Substitutions in an antibody Fv against ribosomal protein bL12

The target was large ribosomal subunit protein bL12: MAKLSQDDLLAQFEEMTLIELSEFVKAFEEKFDVTAAAAVAVAGPAAGGAPAEAEAEQDEFDVILTGAGEKKIQVIKVVRELTSLGLKEAKDLVDGTPKPVLEKVAKEAAEKAAESLKAAGASVEVK

The starting Fv, numbered sequentially along each chain, was: VH: QITLKESGPTLVKPTQTLTLTCTFSGFSLAFDIGQKSWIRQPPGKALEWLASIIFADQKTYNPSLKSRLTVTKDTSKNQVVLTMTNMDPVDTATYYCARQKFGSAEYWGQGTLVTVSS VL: DIQMTQSPSSLSTSVGDRVTITCRASQDVDDPLAWYQQKPGKAPKLLIYDADSLQSGVASRFSGSGSGTDFTFTISSLQPEDVATYFCQQKVNGIWTFGQGTKLEIK

In silico complex, binder last:
Amino acid sequence: MAKLSQDDLLAQFEEMTLIELSEFVKAFEEKFDVTAAAAVAVAGPAAGGAPAEAEAEQDEFDVILTGAGEKKIQVIKVVRELTSLGLKEAKDLVDGTPKPVLEKVAKEAAEKAAESLKAAGASVEVK
Amino acid sequence: QITLKESGPTLVKPTQTLTLTCTFSGFSLAFDIGQKSWIRQPPGKALEWLASIIFADQKTYNPSLKSRLTVTKDTSKNQVVLTMTNMDPVDTATYYCARQKFGSAEYWGQGTLVTVSS
Amino acid sequence: DIQMTQSPSSLSTSVGDRVTITCRASQDVDDPLAWYQQKPGKAPKLLIYDADSLQSGVASRFSGSGSGTDFTFTISSLQPEDVATYFCQQKVNGIWTFGQGTKLEIK
Repeated sequence: MAKLSQDDLLAQFEEMTLIELSEFVKAFEEKFDVTAAAAVAVAGPAAGGAPAEAEAEQDEFDVILTGAGEKKIQVIKVVRELTSLGLKEAKDLVDGTPKPVLEKVAKEAAEKAAESLKAAGASVEVK
Repeated sequence: QITLKESGPTLVKPTQTLTLTCTFSGFSLAFDIGQKSWIRQPPGKALEWLASIIFADQKTYNPSLKSRLTVTKDTSKNQVVLTMTNMDPVDTATYYCARQKFGSAEYWGQGTLVTVSS
Repeated sequence: DIQMTQSPSSLSTSVGDRVTITCRASQDVDDPLAWYQQKPGKAPKLLIYDADSLQSGVASRFSGSGSGTDFTFTISSLQPEDVATYFCQQKVNGIWTFGQGTKLEIK
């Protein structure tokens, strides 16, 4: 029996209802013993925590303010928006660079905060 | 166009827990650094701030109400949720959600009146 | 606790008059002071932020000034649509405090 092309398969899926597509996805996962959300590159729990020295994918990040640039007042405003610091504490943080602004946050949050600080004229590292 | 919409019960009995939801439209809560706040106003009285939640999920609460308040953020639903325990008739008020701009509430929801009555 | 004292509590004046409302903080504020307008049955509307900065889309007859503990909100020429209650607001250490409000009416 000839294999269907990728385009033929996609065209068929376009005719399916959302319920039918959902059921197909479940059947696909069962037939091929996979999950759509499988952590394919992460050393899975199935590795039983064996490789204690395996490089873990980082899921918490720090946003470090490394410099305020020429627009220090604007940087202070963004720091106060990102944190609950008062004016005095935010000025001290900005004057005392390098300093963490956020600690142990998700990657997307760290990147967005860094973008906001850089747009205000700051130098920022995400690590 | 940015909008905020409060939803939840309008009538609550004393001692019950109030849960209010603020739904944001016009931007993604996941990418907005502005702080989100809950403020209430008893009929004919001054505004009273309840709680705020910042971008990194830190929370601040009105100290006089802190033991009764919880604020959470659900970025997948574009919502902020306020829970207030042990409601009393003095908590009857219009409840607003707001989005901050540098310490000031730039955008407000239309508000929802919550009546606490036995 | 920081307290905001707003005065007057009510004011009745004529179209075209200059209106002045004051807020006094019990101690120096370290966050920007804001002014809001609220009409009956409506949410507050931000007019002035950072004590003296006009919010986008707000008429130029509205202004704010002041620093430290003393702040002033001014309407240079009162219009009929300005009938409302006006509130000041500040934030210290993440805690918000609103003034009691000033009810503005036209004679």

All structures and outcomes here were computed predictions, and none was confirmed by experiment.

Step 1. VL N93K was predicted to be neutral for binding, relative to the starting sequence. Asn93, in CDR-L3, only grazed the target's Ser84 and Glu89, and lysine did the same. Its positive charge formed no salt bridge with Glu89, which may be why it added nothing. The starting design remained the parent sequence, the best so far and the base for further substitutions.

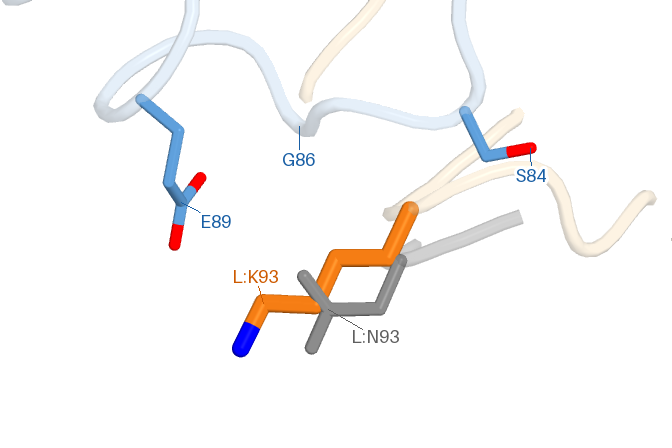
VL N93K near target Ser84, Gly86 and Glu89, with the old side chain gray, the new one orange and the target's residues blue. In every panel, a dashed line is a polar contact in that particular model; the discussion ignores those that don't recur across predictions.

Step 2. With VH F55W in the binder, affinity was expected to fall. Phe55, in CDR-H2, rested against Ala109 and Lys112 on a target helix, whereas the tryptophan variant could not be placed reliably. The larger ring may not have fitted that surface, and phenylalanine stayed.

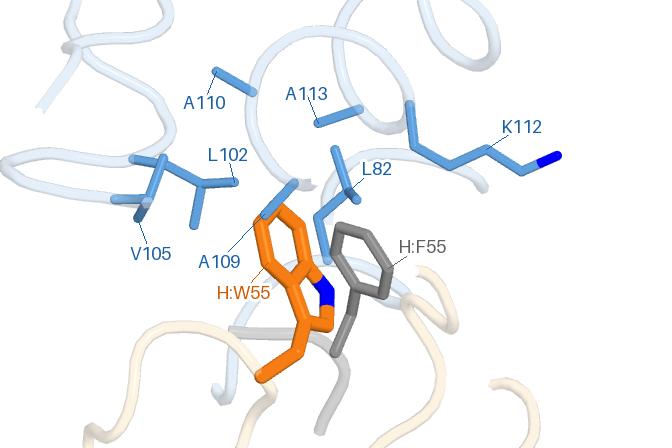
VH F55W among target residues including Leu82, Ala109 and Lys112.

Step 3. Relative to the parent sequence, VH Q35R/VL D50Q made the modelled interaction weaker. VH Gln35, in CDR-H1, had hydrogen-bonded to the target backbone at Arg80, Glu81 and Thr83, while VL Asp50, in CDR-L2, had formed a salt bridge with target Lys77. The variant had no dependable pose. Either the longer side chain or the lost negative charge could have been responsible, and neither was kept.

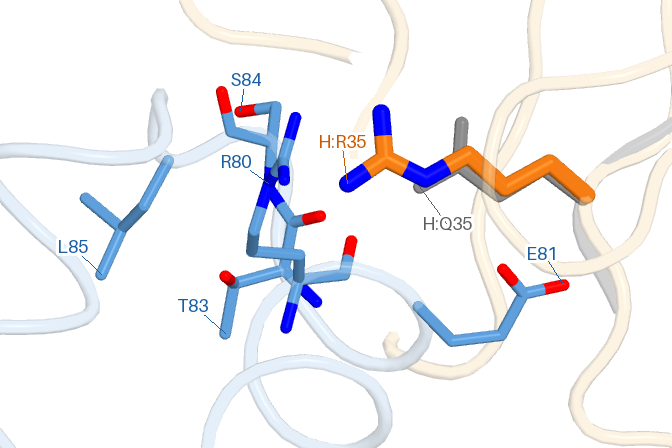
VH Q35R, laid onto the parent's pose, near target Arg80, Glu81 and Thr83.

Step 4. The computed verdict on VH I33N/Q35K was that binding worsened greatly. In the parent sequence, Ile33 of CDR-H1 lay against target Glu81 and Leu82, close to the hydrogen bonds of VH Gln35. The variant's position was uncertain, so the cost of losing a hydrophobic side chain could not be separated from that of adding a charge. Both were dropped.

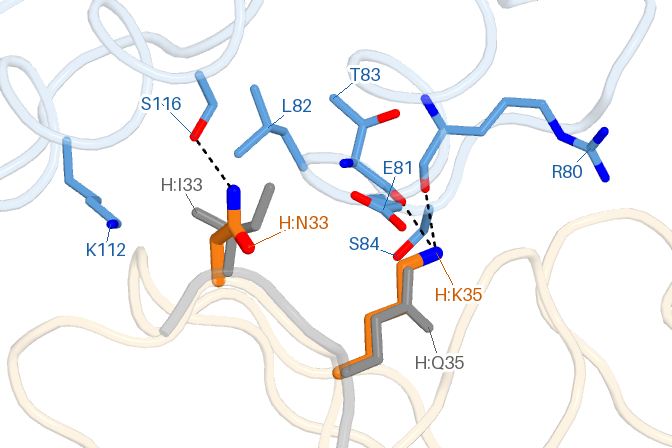
VH I33N/Q35K beside the target stretch from Arg80 to Ser84.

Step 5. VH F31D was predicted to be beneficial for binding. Phe31, in CDR-H1, had leaned on target Lys112, and aspartate turned that contact into a salt bridge. A carboxylate plausibly suited the lysine's charged tip better than a ring did. VH Ile33 also gained contact with target Ser116, and this variant became the parent sequence.

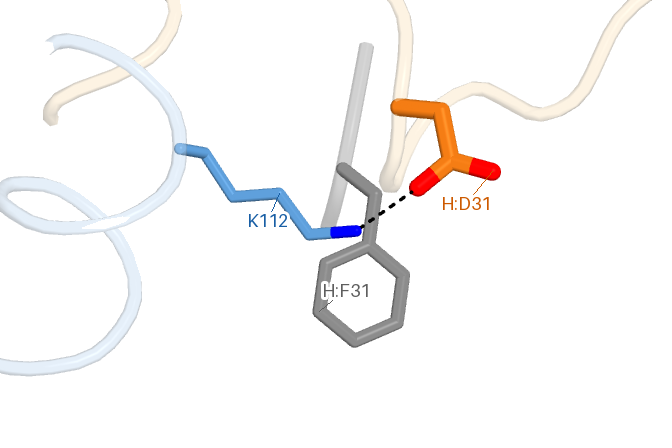
VH F31D beside target Lys112.

Step 6. When the binder carried VH I33R, its predicted affinity fell. Arginine kept isoleucine's contacts with target Glu81, Leu82 and Ser116, and even added a salt bridge to Glu81. Nearby, VH Phe55 reached target Ala113, but VH Ala56 lost target Leu102. The new charge pair perhaps failed to repay the cost of removing water from arginine beside a leucine. Isoleucine was retained.

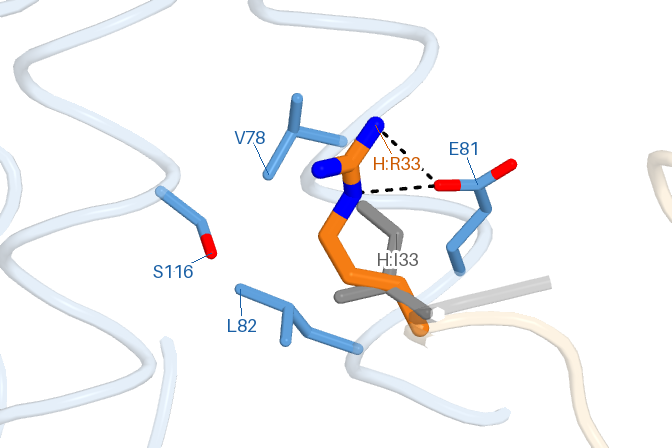
VH I33R with target Val78, Glu81, Leu82 and Ser116.

Step 7. Compared with the parent sequence, VH I33R/Q100H weakened the computed interaction. Arg33 again paired with target Glu81 and now hydrogen-bonded to Ser116, but it no longer touched Leu82. In CDR-H3, Gln100 had brushed target Glu81, and histidine made no lasting contact. Extra packing by VH Ile54 and Phe55 did not rescue the pair, which was set aside. Added polar bonds again seemed a poor trade for isoleucine.

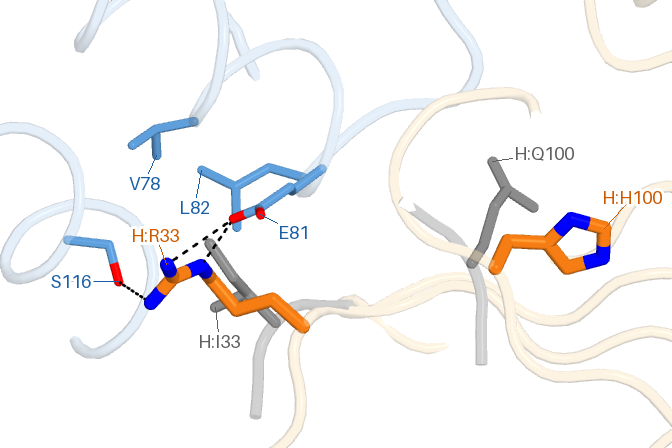
VH I33R/Q100H with target Val78, Glu81, Leu82 and Ser116.

Step 8. For VL P32L, the verdict was worse predicted binding. Pro32, in CDR-L1, sat against target Leu87, whereas leucine met Gly86 and the binder shifted on the target. VH Gln35 rearranged its hydrogen bonds, and VH Phe102 lost its hold on target Arg80. Proline's rigid ring may have helped set the docking geometry, and it stayed.

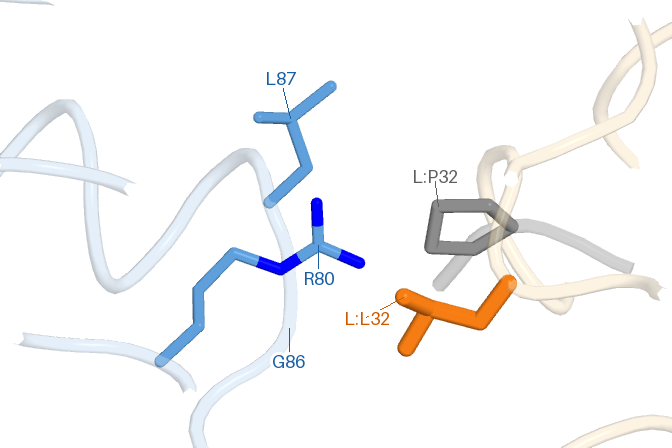
VL P32L near target Arg80, Gly86 and Leu87.

Step 9. VH I33G/VL G94Q was predicted to be highly detrimental to binding. Glycine removed the VH side chain that had covered target Glu81, Leu82 and Ser116, while VL Gly94, in CDR-L3, had only skimmed target Ser84. No trustworthy pose emerged, and the pair was discarded. Lost packing was a plausible cause, although glutamine might also have strained the VL loop.

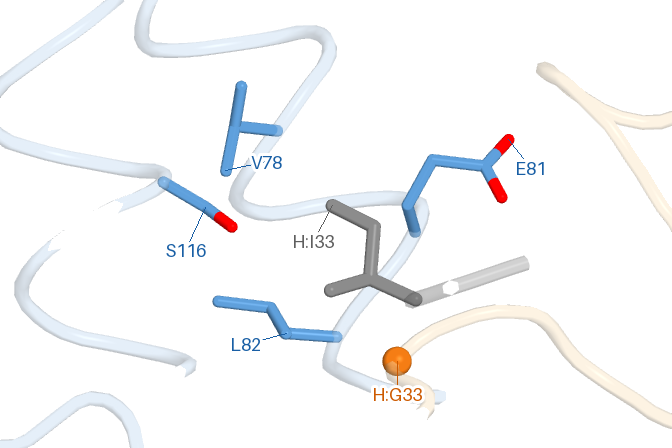
VH I33G facing target Val78, Glu81, Leu82 and Ser116.

Step 10. With VH I54Y/T60I, both in CDR-H2, affinity was expected to rise. Ile54 had scarcely reached the target, whereas tyrosine lay against its loop residues Thr83 and Ser84. Thr60 had grazed target Ser84, and isoleucine found no steady partner. The broad ring looked the likelier contributor, but neither substitution was tested alone. Both entered the parent sequence, despite the loss of the salt bridge from VH Asp31 to target Lys112 and of hydrogen bonds to target Thr83 and Arg80.

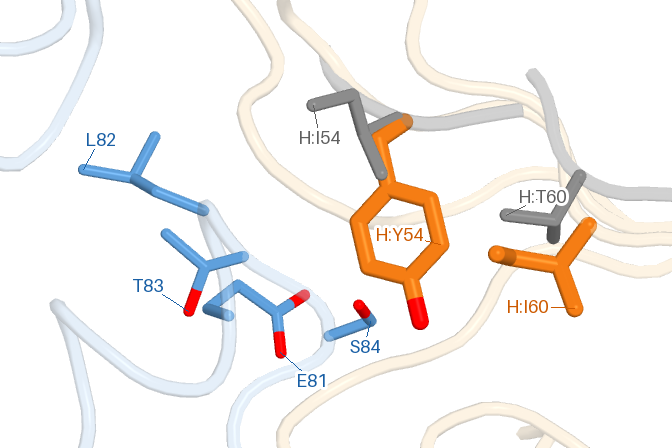
VH I54Y/T60I beside target Glu81, Leu82, Thr83 and Ser84.

Step 11. Relative to that parent sequence, VH F102K made the modelled interaction far weaker. Phe102, in CDR-H3, had pressed against target Lys77 and Glu81. Lysine preserved the backbone hydrogen bond to Glu81 but lost the packing, and contacts gained by VH Asp31 and Ile60 did not compensate. The carbon stems of these charged target residues apparently suited a flat hydrophobic ring, so phenylalanine stayed.

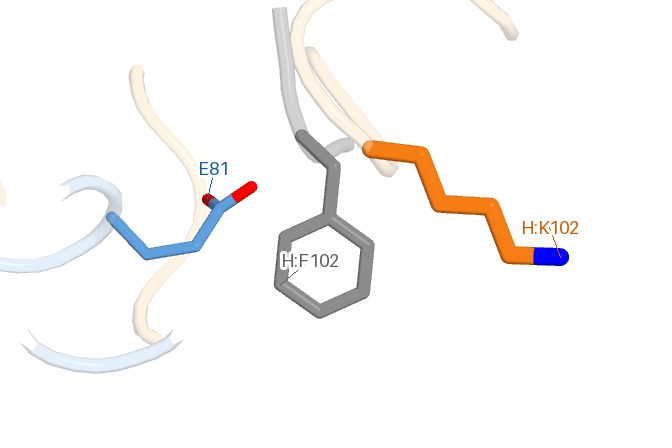
VH F102K at target Glu81, with the old binder laid onto the new pose.

Step 12. The computed verdict on VH Q35G was that binding improved greatly. Gln35 had by then retained only its hydrogen bonding to the backbone of target Glu81, a residue that glycine hardly touched. The gains came elsewhere: VH Arg99 formed a salt bridge with target Glu81, VH Phe102 settled against target Arg80, and VL Asp31 met target Gly86. Removing the side chain probably let the surfaces fit more closely, consistent with the poor showing of the pairs containing arginine or lysine here. Glycine was carried forward.

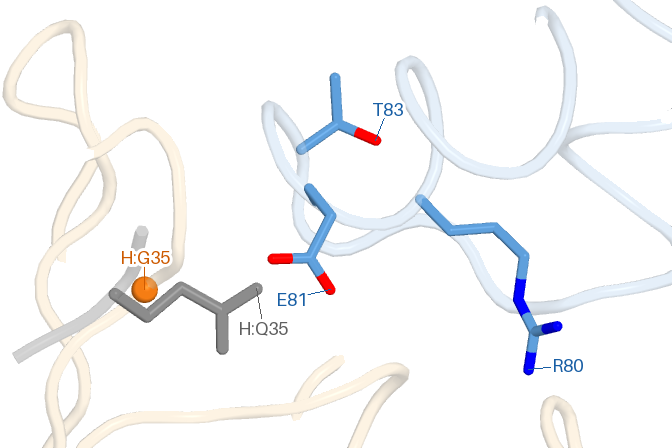
VH Q35G near target Arg80, Glu81 and Thr83.

Step 13. VH A56R/VL D50E was predicted to be strongly detrimental to binding. VH Ala56, in CDR-H2, had nestled against the target's strand residues Leu102 and Val105, and VL Asp50 had by this point paired with target Arg80. The variant could not be positioned with confidence and was rejected. Arginine may have crowded a hydrophobic patch, or the longer glutamate may have misplaced its charge.

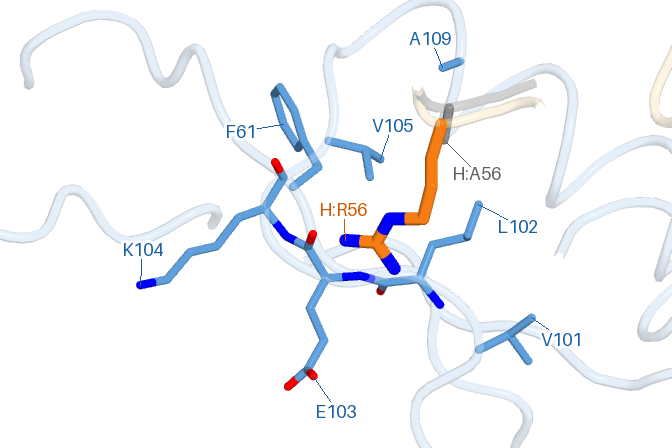
VH A56R, laid onto the parent's pose, near target Leu102, Val105 and Ala109.

Step 14. When the binder carried VH F55V, its expected affinity fell. Phenylalanine had spanned target Leu82, Ala109 and Lys112, but valine reached only Leu82. VH Ile33 picked up contact with target Lys112 without making good the loss. Since tryptophan had also fared worse, this site appeared to prefer phenylalanine's intermediate size, and the parent sequence stood.

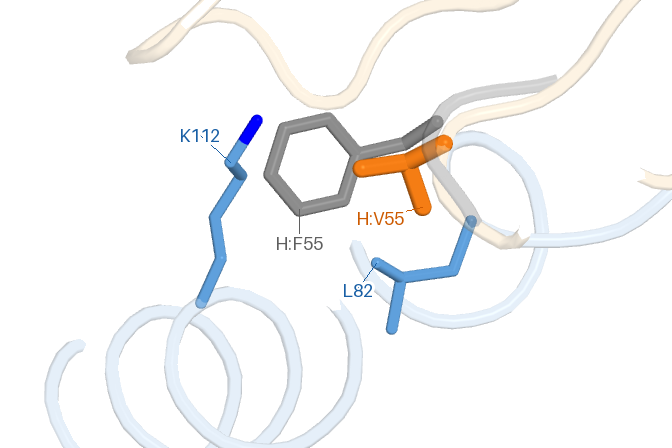
VH F55V near target Leu82 and Lys112, with the old binder laid onto the new pose.

The highest-ranked design was the variant from step 12, carrying VH F31D/Q35G/I54Y/T60I with VL unchanged. It had a confidently modelled interface and was predicted to bind far better than the start.

Its sequence was: VH: QITLKESGPTLVKPTQTLTLTCTFSGFSLADDIGGKSWIRQPPGKALEWLASIYFADQKIYNPSLKSRLTVTKDTSKNQVVLTMTNMDPVDTATYYCARQKFGSAEYWGQGTLVTVSS VL: DIQMTQSPSSLSTSVGDRVTITCRASQDVDDPLAWYQQKPGKAPKLLIYDADSLQSGVASRFSGSGSGTDFTFTISSLQPEDVATYFCQQKVNGIWTFGQGTKLEIK

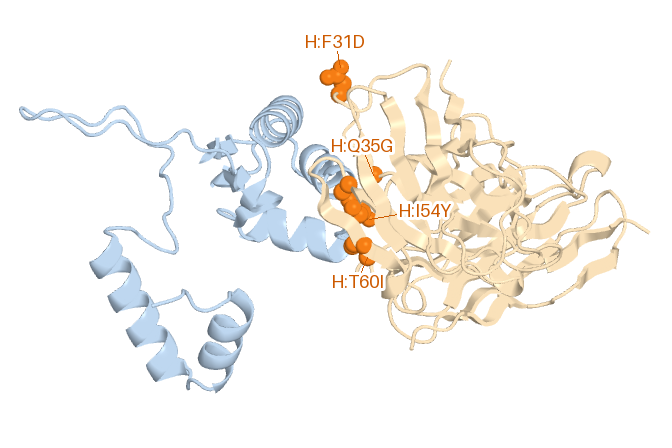
The whole final complex, with the target pale blue, the binder pale orange and the side chains that differ from the start as orange spheres.

So what did this target want? The predictions favored well-fitted hydrophobic and aromatic side chains in VH: Ile33 against target Glu81, Leu82 and Ser116, Phe55 against Leu82, Ala109 and Lys112, and Phe102 across Lys77, Arg80 and Glu81. They strongly favored glycine at VH 35, which apparently made room for VH Arg99 to pair with target Glu81. Aspartate was preferred to phenylalanine at VH 31, although its salt bridge did not persist. VH Tyr54 on target Thr83 and Ser84, and the small VH Ala56 on target Leu102 and Val105, were supported only by paired substitutions.

In VL, the predictions favored keeping Pro32 against target Leu87. Around it, VL Asp31 and Asp50 met target Arg80 with negative charges, and VL Lys91 hydrogen-bonded to the target backbone at Ser84 and Leu85, though none of these three was varied alone.

The changes to avoid, by these predictions, were arginine at VH 33, lysine at VH 102, a larger or smaller residue at VH 55, leucine at VL 32 and, less certainly, long positive side chains at VH 35 and 56. Even on this highly charged surface, a close fit tended to count for more than an added charge.